Client: Here are my target, an acyl carrier protein from Nocardiaceae, and my starting antibody Fv.

Target: MSETLAGVADIATAFGSATGISRDLRPDDSLTKDLGIDSIASIEMMGLLESRFGVNLIDNPRIVGTETVLQLVDLINDLQTGRVA

Starting design: VH: QVQLVQSGAEVKKPGSSVKVSCKASGGTSRAVIISWVRQAPGQGLEWMGGILHLFGTTNYAQKFQGRVTITADESTSTAYMELSSLRSEDTAVYYCARVSISISPSSYSRRYIKEIWGQGTTVTVSS VL: QSALTQPASVSASPGQSITISCTGTSSDVGGNNYVSWYQQHPGKAPKLLIFDVSKRPSGVSHRFSGSKSGNTASLTISGLQAEDEADYYCASKKDGDDWVFGTGTKVTVL

Predicted complex (target, then binder):
Amino acid sequence: MSETLAGVADIATAFGSATGISRDLRPDDSLTKDLGIDSIASIEMMGLLESRFGVNLIDNPRIVGTETVLQLVDLINDLQTGRVA
Amino acid sequence: QVQLVQSGAEVKKPGSSVKVSCKASGGTSRAVIISWVRQAPGQGLEWMGGILHLFGTTNYAQKFQGRVTITADESTSTAYMELSSLRSEDTAVYYCARVSISISPSSYSRRYIKEIWGQGTTVTVSS
Amino acid sequence: QSALTQPASVSASPGQSITISCTGTSSDVGGNNYVSWYQQHPGKAPKLLIFDVSKRPSGVSHRFSGSKSGNTASLTISGLQAEDEADYYCASKKDGDDWVFGTGTKVTVL
């Protein structure tokens, strides 16, 4: 098993690519309130992370409840580390 | 091919509410934004608000804040717009528009957009 | 709040080119690249012609092109045809997820 685990820095990279804004992120940062991502940027971030980590985020029901950077990291890692596709 | 079919025309009295439906046939991706746009007779297009399926979040134009509610039912692929406290100036054709967004990190264009519109629903508010 | 400013009408003969302007502010057209153009024939729903300032969706004629400079976006229709006679609206994203439409331009083919 040679899967790559996500970290906060990976979320920051996708955020920067989707918005053009480079900043450090905190695990407790809210995607909508603290990062202020809009609808288009949200879809773009998720698509970039799907491509990077080989996971399906957009159609996963848990994405609706994902509010913070850490919750997003945990979701990606849950989907990648031992899950059937 | 995805199509949007809206509910039929409505005649309403001032002070009442209207709820317009917008059903998508076909695609079911959550990378979808549903927008509601109205057009009063002889007037231009006016954005009312929208819903992002990805997070289930809504956004409303300030003009309609407090009077409009936009919802979606994923199980039936149907979005709804409800406008309350109707006035005569709310007489308009109400459109839904569905924007599907695809991301390709390997292409020069990071976004591919497909946008389709419903046929419109005429709402007449008269005393 | 305020609609984006478009000329009320533009006319030209078949085969000519026209350009429709769409002027906003640094908070919308000038502040982002989420600028779209729509064509609307009488009694019909609008049709997306251009998104992201200059990109054409699949199935839209290459005769339609878009650009922007500063707070003004432009739609150019080259090789004008009778079926191009319609109303044209720009739209721009504002802060957050808000959108605003332009005032609309009636294009007449002479």

How does it sit?

Consultant: All structures here are computed, and every effect on binding is a model's judgment of the interface, not a measurement. Numbering runs sequentially along each chain.

Heavy-chain A31, L52, L54, F55, I101 and I103 cover a largely hydrophobic patch around target I43, I58 and I63. Heavy-chain R30 makes a backbone hydrogen bond to target D59, and R111 a salt bridge with target E44. Light-chain K93 pairs with target D38, D97 hydrogen-bonds to target S39, and Y34 rests on target I40.

Client: Is heavy-chain G56L predicted to bind more weakly than this parent sequence, or more strongly?

Consultant: More strongly, the prediction says. The CDR-H2 glycine has no steady contact, while leucine just reaches target V64, possibly extending the hydrophobic surface. The candidate becomes the parent sequence despite losing heavy-chain R111's salt bridge.

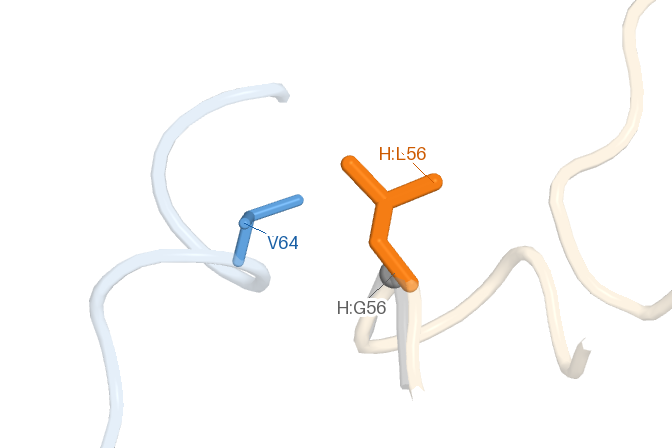
Heavy-chain G56L beside target V64, with the old side chain gray, the new one orange and target residues blue. Dashes in these pictures mark polar contacts in a single prediction; only those that persist from model to model count as bonds in the text.

Client: Is heavy-chain S29E an upgrade?

Consultant: No, a predicted downgrade. Serine in CDR-H1 grazes target I58 and D59; glutamate holds neither, perhaps repelled by the aspartate. Heavy-chain R30 also shifts its hydrogen bond from target D59 to I58.

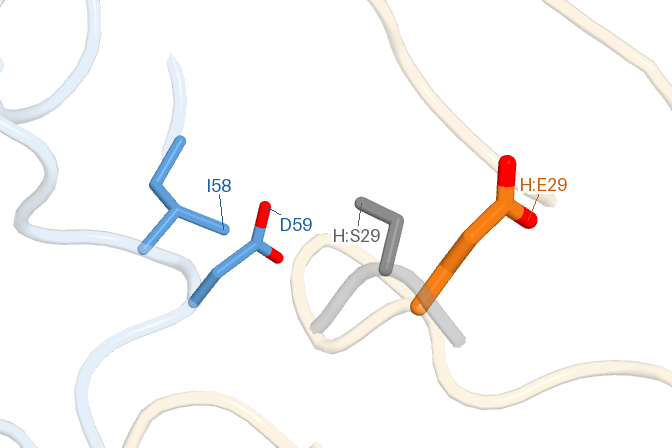
Heavy-chain S29E with target I58 and D59.

Client: Do heavy-chain I101L and R111G together weaken predicted binding?

Consultant: Yes, in the model. Within CDR-H3, leucine keeps target I43 and adds I40, but glycine gives up arginine's packing on I40. That loss may matter, though the substitutions can't be separated.

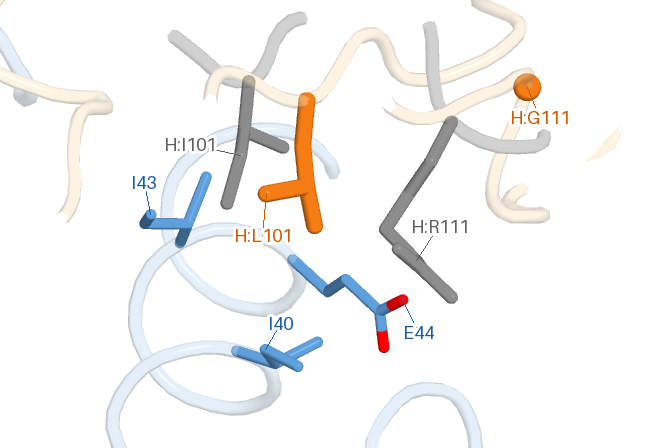
Heavy-chain I101L and R111G with target I40, I43 and E44.

Client: Would the predicted binding be weaker or stronger with heavy-chain Y108R?

Consultant: Probably neither; the predictions are roughly equal. Neither side chain makes steady target contact in this CDR-H3 setting, and the parent sequence stays.

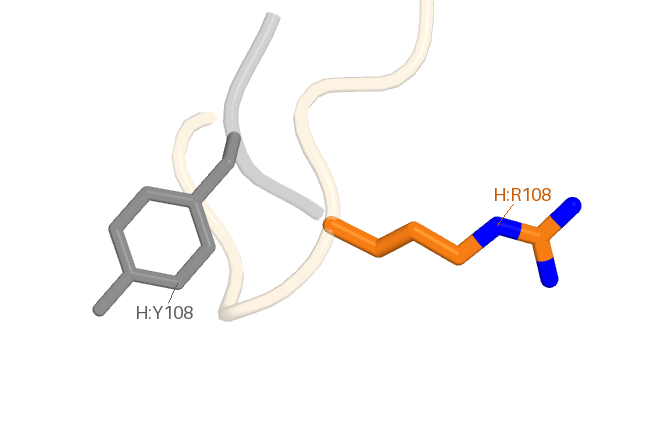
Heavy-chain Y108R, the old binder overlaid on the new pose, with no target residue near enough to draw.

Client: Is combining heavy-chain L52F, I103T, S107G and R111Y an upgrade?

Consultant: Yes, a predicted upgrade, and all four carry forward. Phenylalanine in CDR-H2 keeps target S39 and I43 and adds S42, which heavy-chain L54 releases. Threonine moves from target E44 and G47 onto I43, tyrosine covers E44 as well as I40, and position 107 stays out of contact. Broad aromatic rings may suit these spots on the helix, but no single substitution can take the credit.

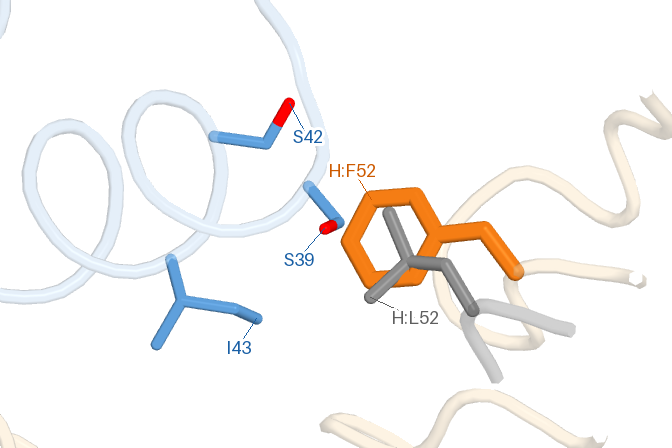
Heavy-chain L52F with target S39, S42 and I43.

Client: Is heavy-chain L54I with light-chain D97H expected to weaken binding?

Consultant: Yes, that's the prediction, and the pose differs. Isoleucine retains target I58 and I63, but histidine in CDR-L3 only brushes target K33. The aspartate's hydrogen bonds to target S39 disappear, and they may be worth the like charge beside target D38.

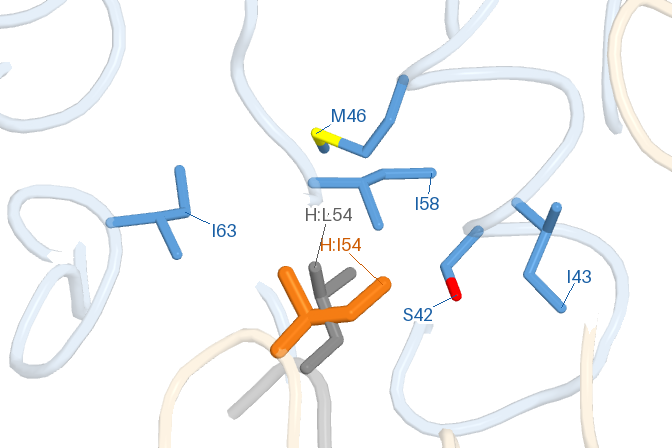
Heavy-chain L54I with target S42, I43, M46, I58 and I63.

Client: Is the modelled binding weaker or stronger with heavy-chain F52P?

Consultant: Much weaker, by prediction. The ring lies across target S39, S42 and I43, whereas proline hardly reaches S39 and the pose shifts. Lost bulk and a constrained backbone could both contribute.

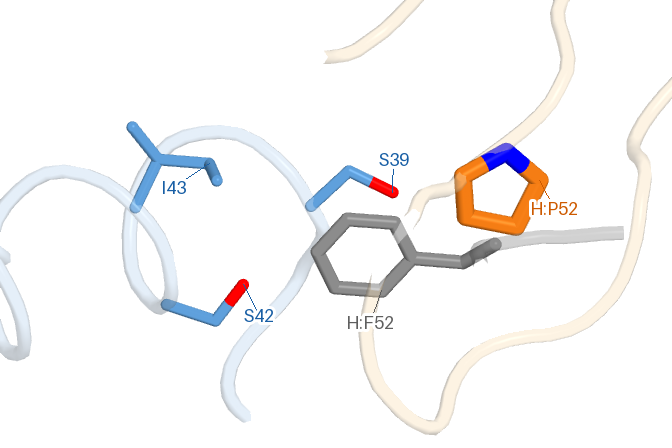
Heavy-chain F52P with target S39, S42 and I43.

Client: Is light-chain K93L an upgrade?

Consultant: No, a computed downgrade. Lysine in CDR-L3 forms a salt bridge with target D38; leucine finds no lasting contact, and light-chain D97 loses its packing on target S39. This acidic spot seems to want a positive partner.

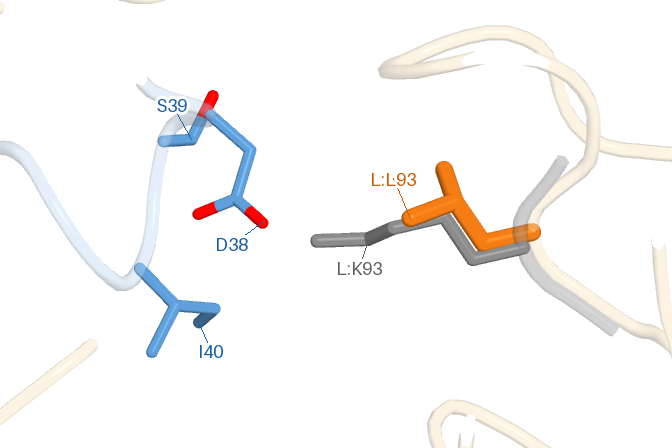
Light-chain K93L with target D38, S39 and I40.

Client: Does heavy-chain F55L weaken the computed binding?

Consultant: It's predicted to. Phenylalanine in CDR-H2 packs against target I63, while leucine only skims I63, T32 and T66. The smaller side chain probably can't fill that space.

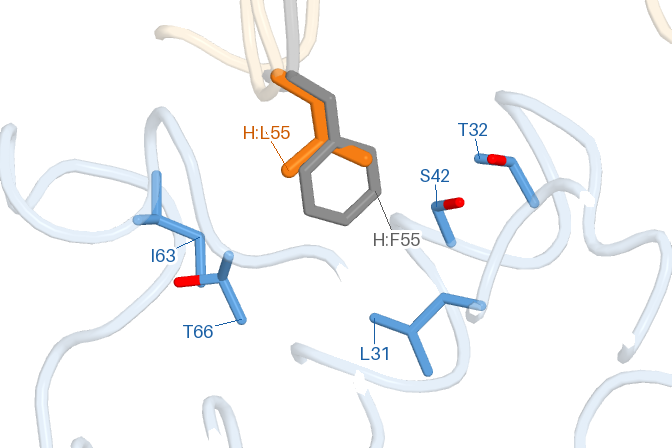
Heavy-chain F55L with target L31, T32, S42, I63 and T66.

Client: Would heavy-chain S29K, A31T and Y111K with light-chain G96Q make the predicted binding weaker or stronger?

Consultant: Far weaker, in the model. K29 gains a salt bridge with target D59, but T31 loses alanine's contact with target I43, as does heavy-chain T103. K111 trades tyrosine's packing on target I40 and E44 for a faint touch of E44, and Q96 merely grazes the target around D38. The new charge pair apparently can't repay the lost packing.

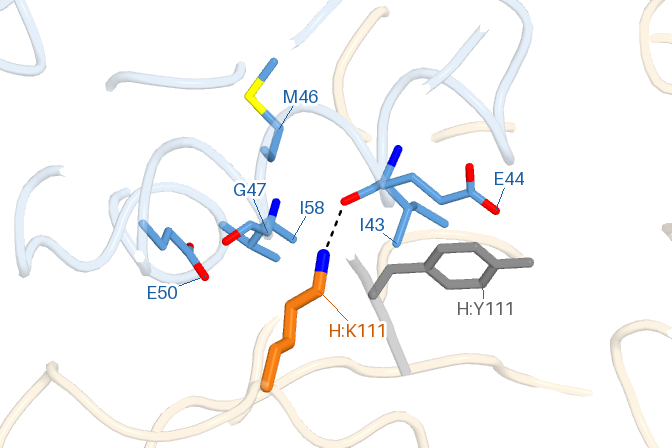
Heavy-chain Y111K, the old binder overlaid on the new pose, with target I43, E44, M46, G47, E50 and I58.

Client: Is heavy-chain L56P an upgrade?

Consultant: No, a large predicted downgrade. Leucine's packing on target V64 vanishes and the pose shifts. New contacts form elsewhere, but heavy-chain R30 and A31 slip off target I58, D59 and I43. Proline may distort CDR-H2, since even the contact-free glycine allows those contacts.

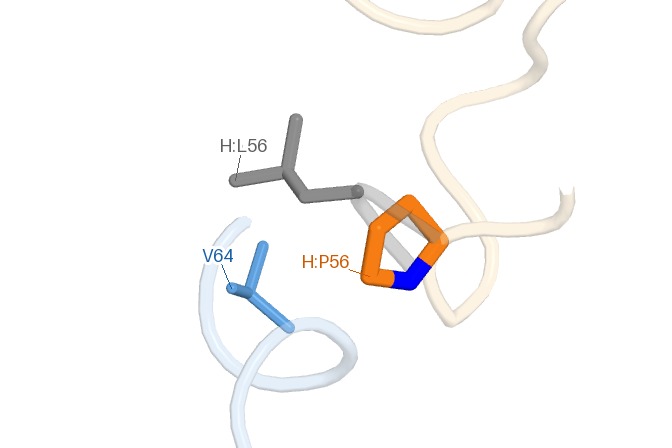
Heavy-chain L56P with target V64.

Client: Is heavy-chain S109A expected to weaken binding?

Consultant: No, it's predicted to strengthen it, and joins the parent sequence. Serine has no steady contact, while alanine packs against target E44. Dropping the hydroxyl may let CDR-H3 settle closer to the helix.

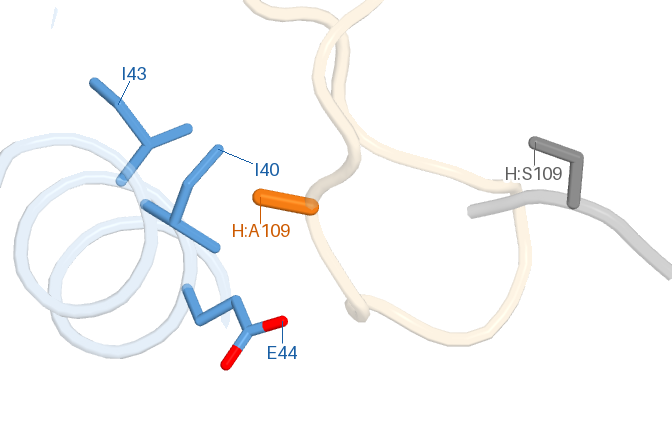
Heavy-chain S109A, the old binder overlaid on the new pose, with target I40, I43 and E44.

Client: Would the computed binding be weaker or stronger with heavy-chain F52G?

Consultant: Much weaker, the model suggests. Glycine loses target S42 and I43 and scarcely meets S39. Heavy-chain L54 and F55 take up some of that surface, but L56 leaves target V64 and Y111 leaves target I40. As with proline, missing bulk is a likely cause.

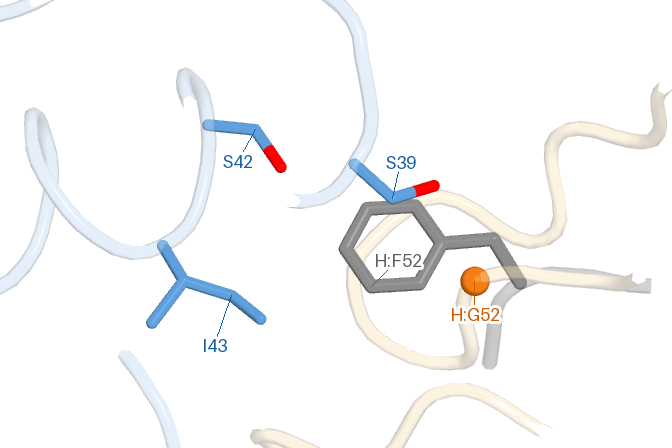
Heavy-chain F52G with target S39, S42 and I43.

Client: Is heavy-chain I101F an upgrade?

Consultant: No, a modelled downgrade. Isoleucine sits on target S39 and I43, phenylalanine on I40 and I43. Heavy-chain R30 moves from target I58 and D59 to P61 and V64, losing its hydrogen bond, so the ring may nudge the interface out of register.

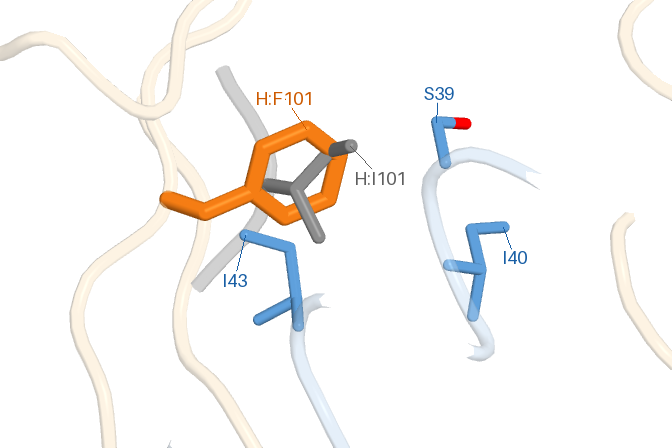
Heavy-chain I101F with target S39, I40 and I43.

Client: Do heavy-chain Y108R and Y112N together weaken the modelled binding?

Consultant: No, predicted binding strengthens, and both carry forward. Where tyrosine only grazes target E44, R108 forms a salt bridge with it and hydrogen-bonds to the backbone of target S17. Position 112 has no steady contact either way. Heavy-chain I101 and A109 gain target I40 as light-chain Y34 lets go. Since Y108R alone is neutral in the earlier setting, its reach may depend on Y112N or the intervening substitutions.

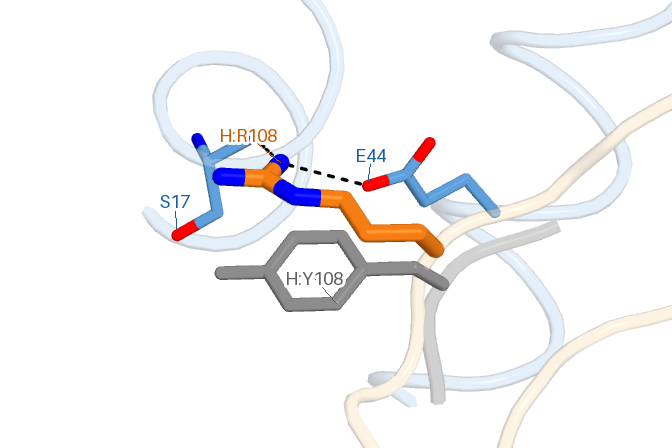
Heavy-chain Y108R with target S17 and E44.

Client: With heavy-chain F52Y, L54W, L56D and Y111F, is the expected binding weaker or stronger?

Consultant: Far weaker, the prediction says. The parent residues cover target S39, I40, S42, I43, I58, I63 and V64, but this candidate can't be placed reliably, so there are no new contacts to interpret. Crowding in CDR-H2, or a charge beside V64, is only a guess.

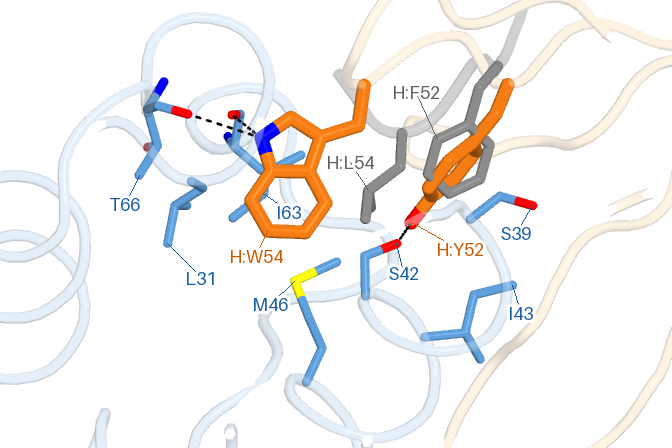
Heavy-chain L54W and F52Y with target L31, S39, S42, I43, M46, I63 and T66.

Client: Is combining heavy-chain L56R, V99L, Y111P and N112D an upgrade?

Consultant: No, a large computed downgrade. R56 still meets target V64, P111 still meets target I40, and positions 99 and 112 remain out of contact. Heavy-chain R108 loses its hydrogen bond to target S17, but the contacts don't explain so big a drop.

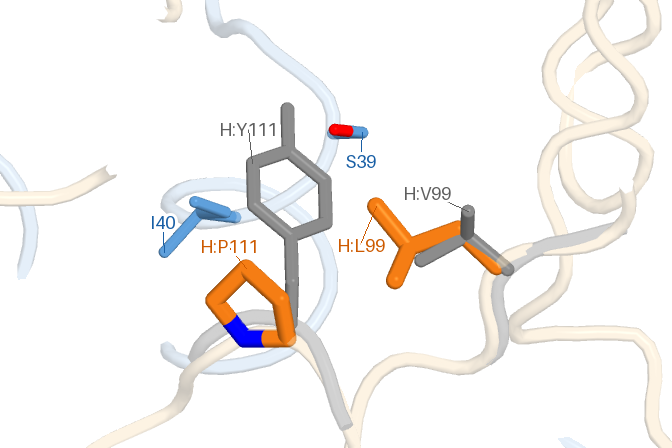
Heavy-chain Y111P and V99L with target S39 and I40.

Client: Are light-chain Y34W and K93W together predicted to weaken binding?

Consultant: Yes, greatly, in the model. W34 in CDR-L1 packs on target I40, which tyrosine hardly reaches, but heavy-chain I101 loses I40 and R30 loses target I58. W93 has no steady contact, so the salt bridge with target D38 goes, a plausible cost here as with leucine.

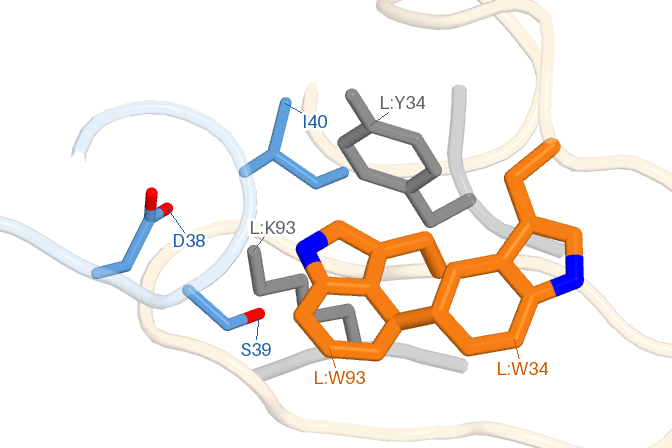
Light-chain K93W and Y34W with target D38, S39 and I40.

Client: Which design comes out best overall?

Consultant: The one with heavy-chain L52F, G56L, I103T, S107G, Y108R, S109A, R111Y and Y112N and the original light chain. It has a confidently modelled interface and is predicted to bind far better than the start.

Final design: VH: QVQLVQSGAEVKKPGSSVKVSCKASGGTSRAVIISWVRQAPGQGLEWMGGIFHLFLTTNYAQKFQGRVTITADESTSTAYMELSSLRSEDTAVYYCARVSISTSPSGRARYNIKEIWGQGTTVTVSS VL: QSALTQPASVSASPGQSITISCTGTSSDVGGNNYVSWYQQHPGKAPKLLIFDVSKRPSGVSHRFSGSKSGNTASLTISGLQAEDEADYYCASKKDGDDWVFGTGTKVTVL

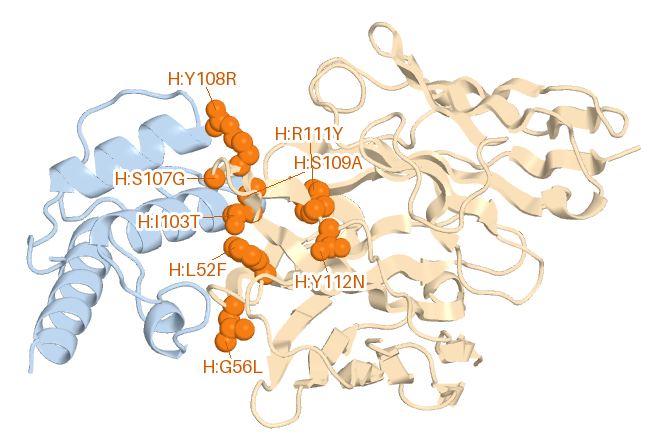
The final complex, target pale blue and binder pale orange, with side chains that differ from the start as orange spheres.

Client: So what does this target want from a binder?

Consultant: The predictions favor hydrophobic coverage bordered by polar pairs. In heavy-chain CDR-H2, that means phenylalanine at 52 across target S39, S42 and I43, phenylalanine at 55 on I63, and leucines at 54 and 56 over I58, I63 and V64. Around target I40 and I43, they favor heavy-chain isoleucine at 101, alanine at 109 and tyrosine at 111.

Target D38 and E44 suit positive partners, light-chain K93 and, in this CDR-H3, heavy-chain R108. The predictions also favor keeping the hydrogen bonds from light-chain D97 to target S39 and from heavy-chain R30 to target D59.

On the heavy chain, they argue against glycine or proline at 52, proline at 56, leucine at 55, phenylalanine at 101 and glutamate at 29. On the light chain, they argue against trading the lysine at 93 for a hydrophobic residue.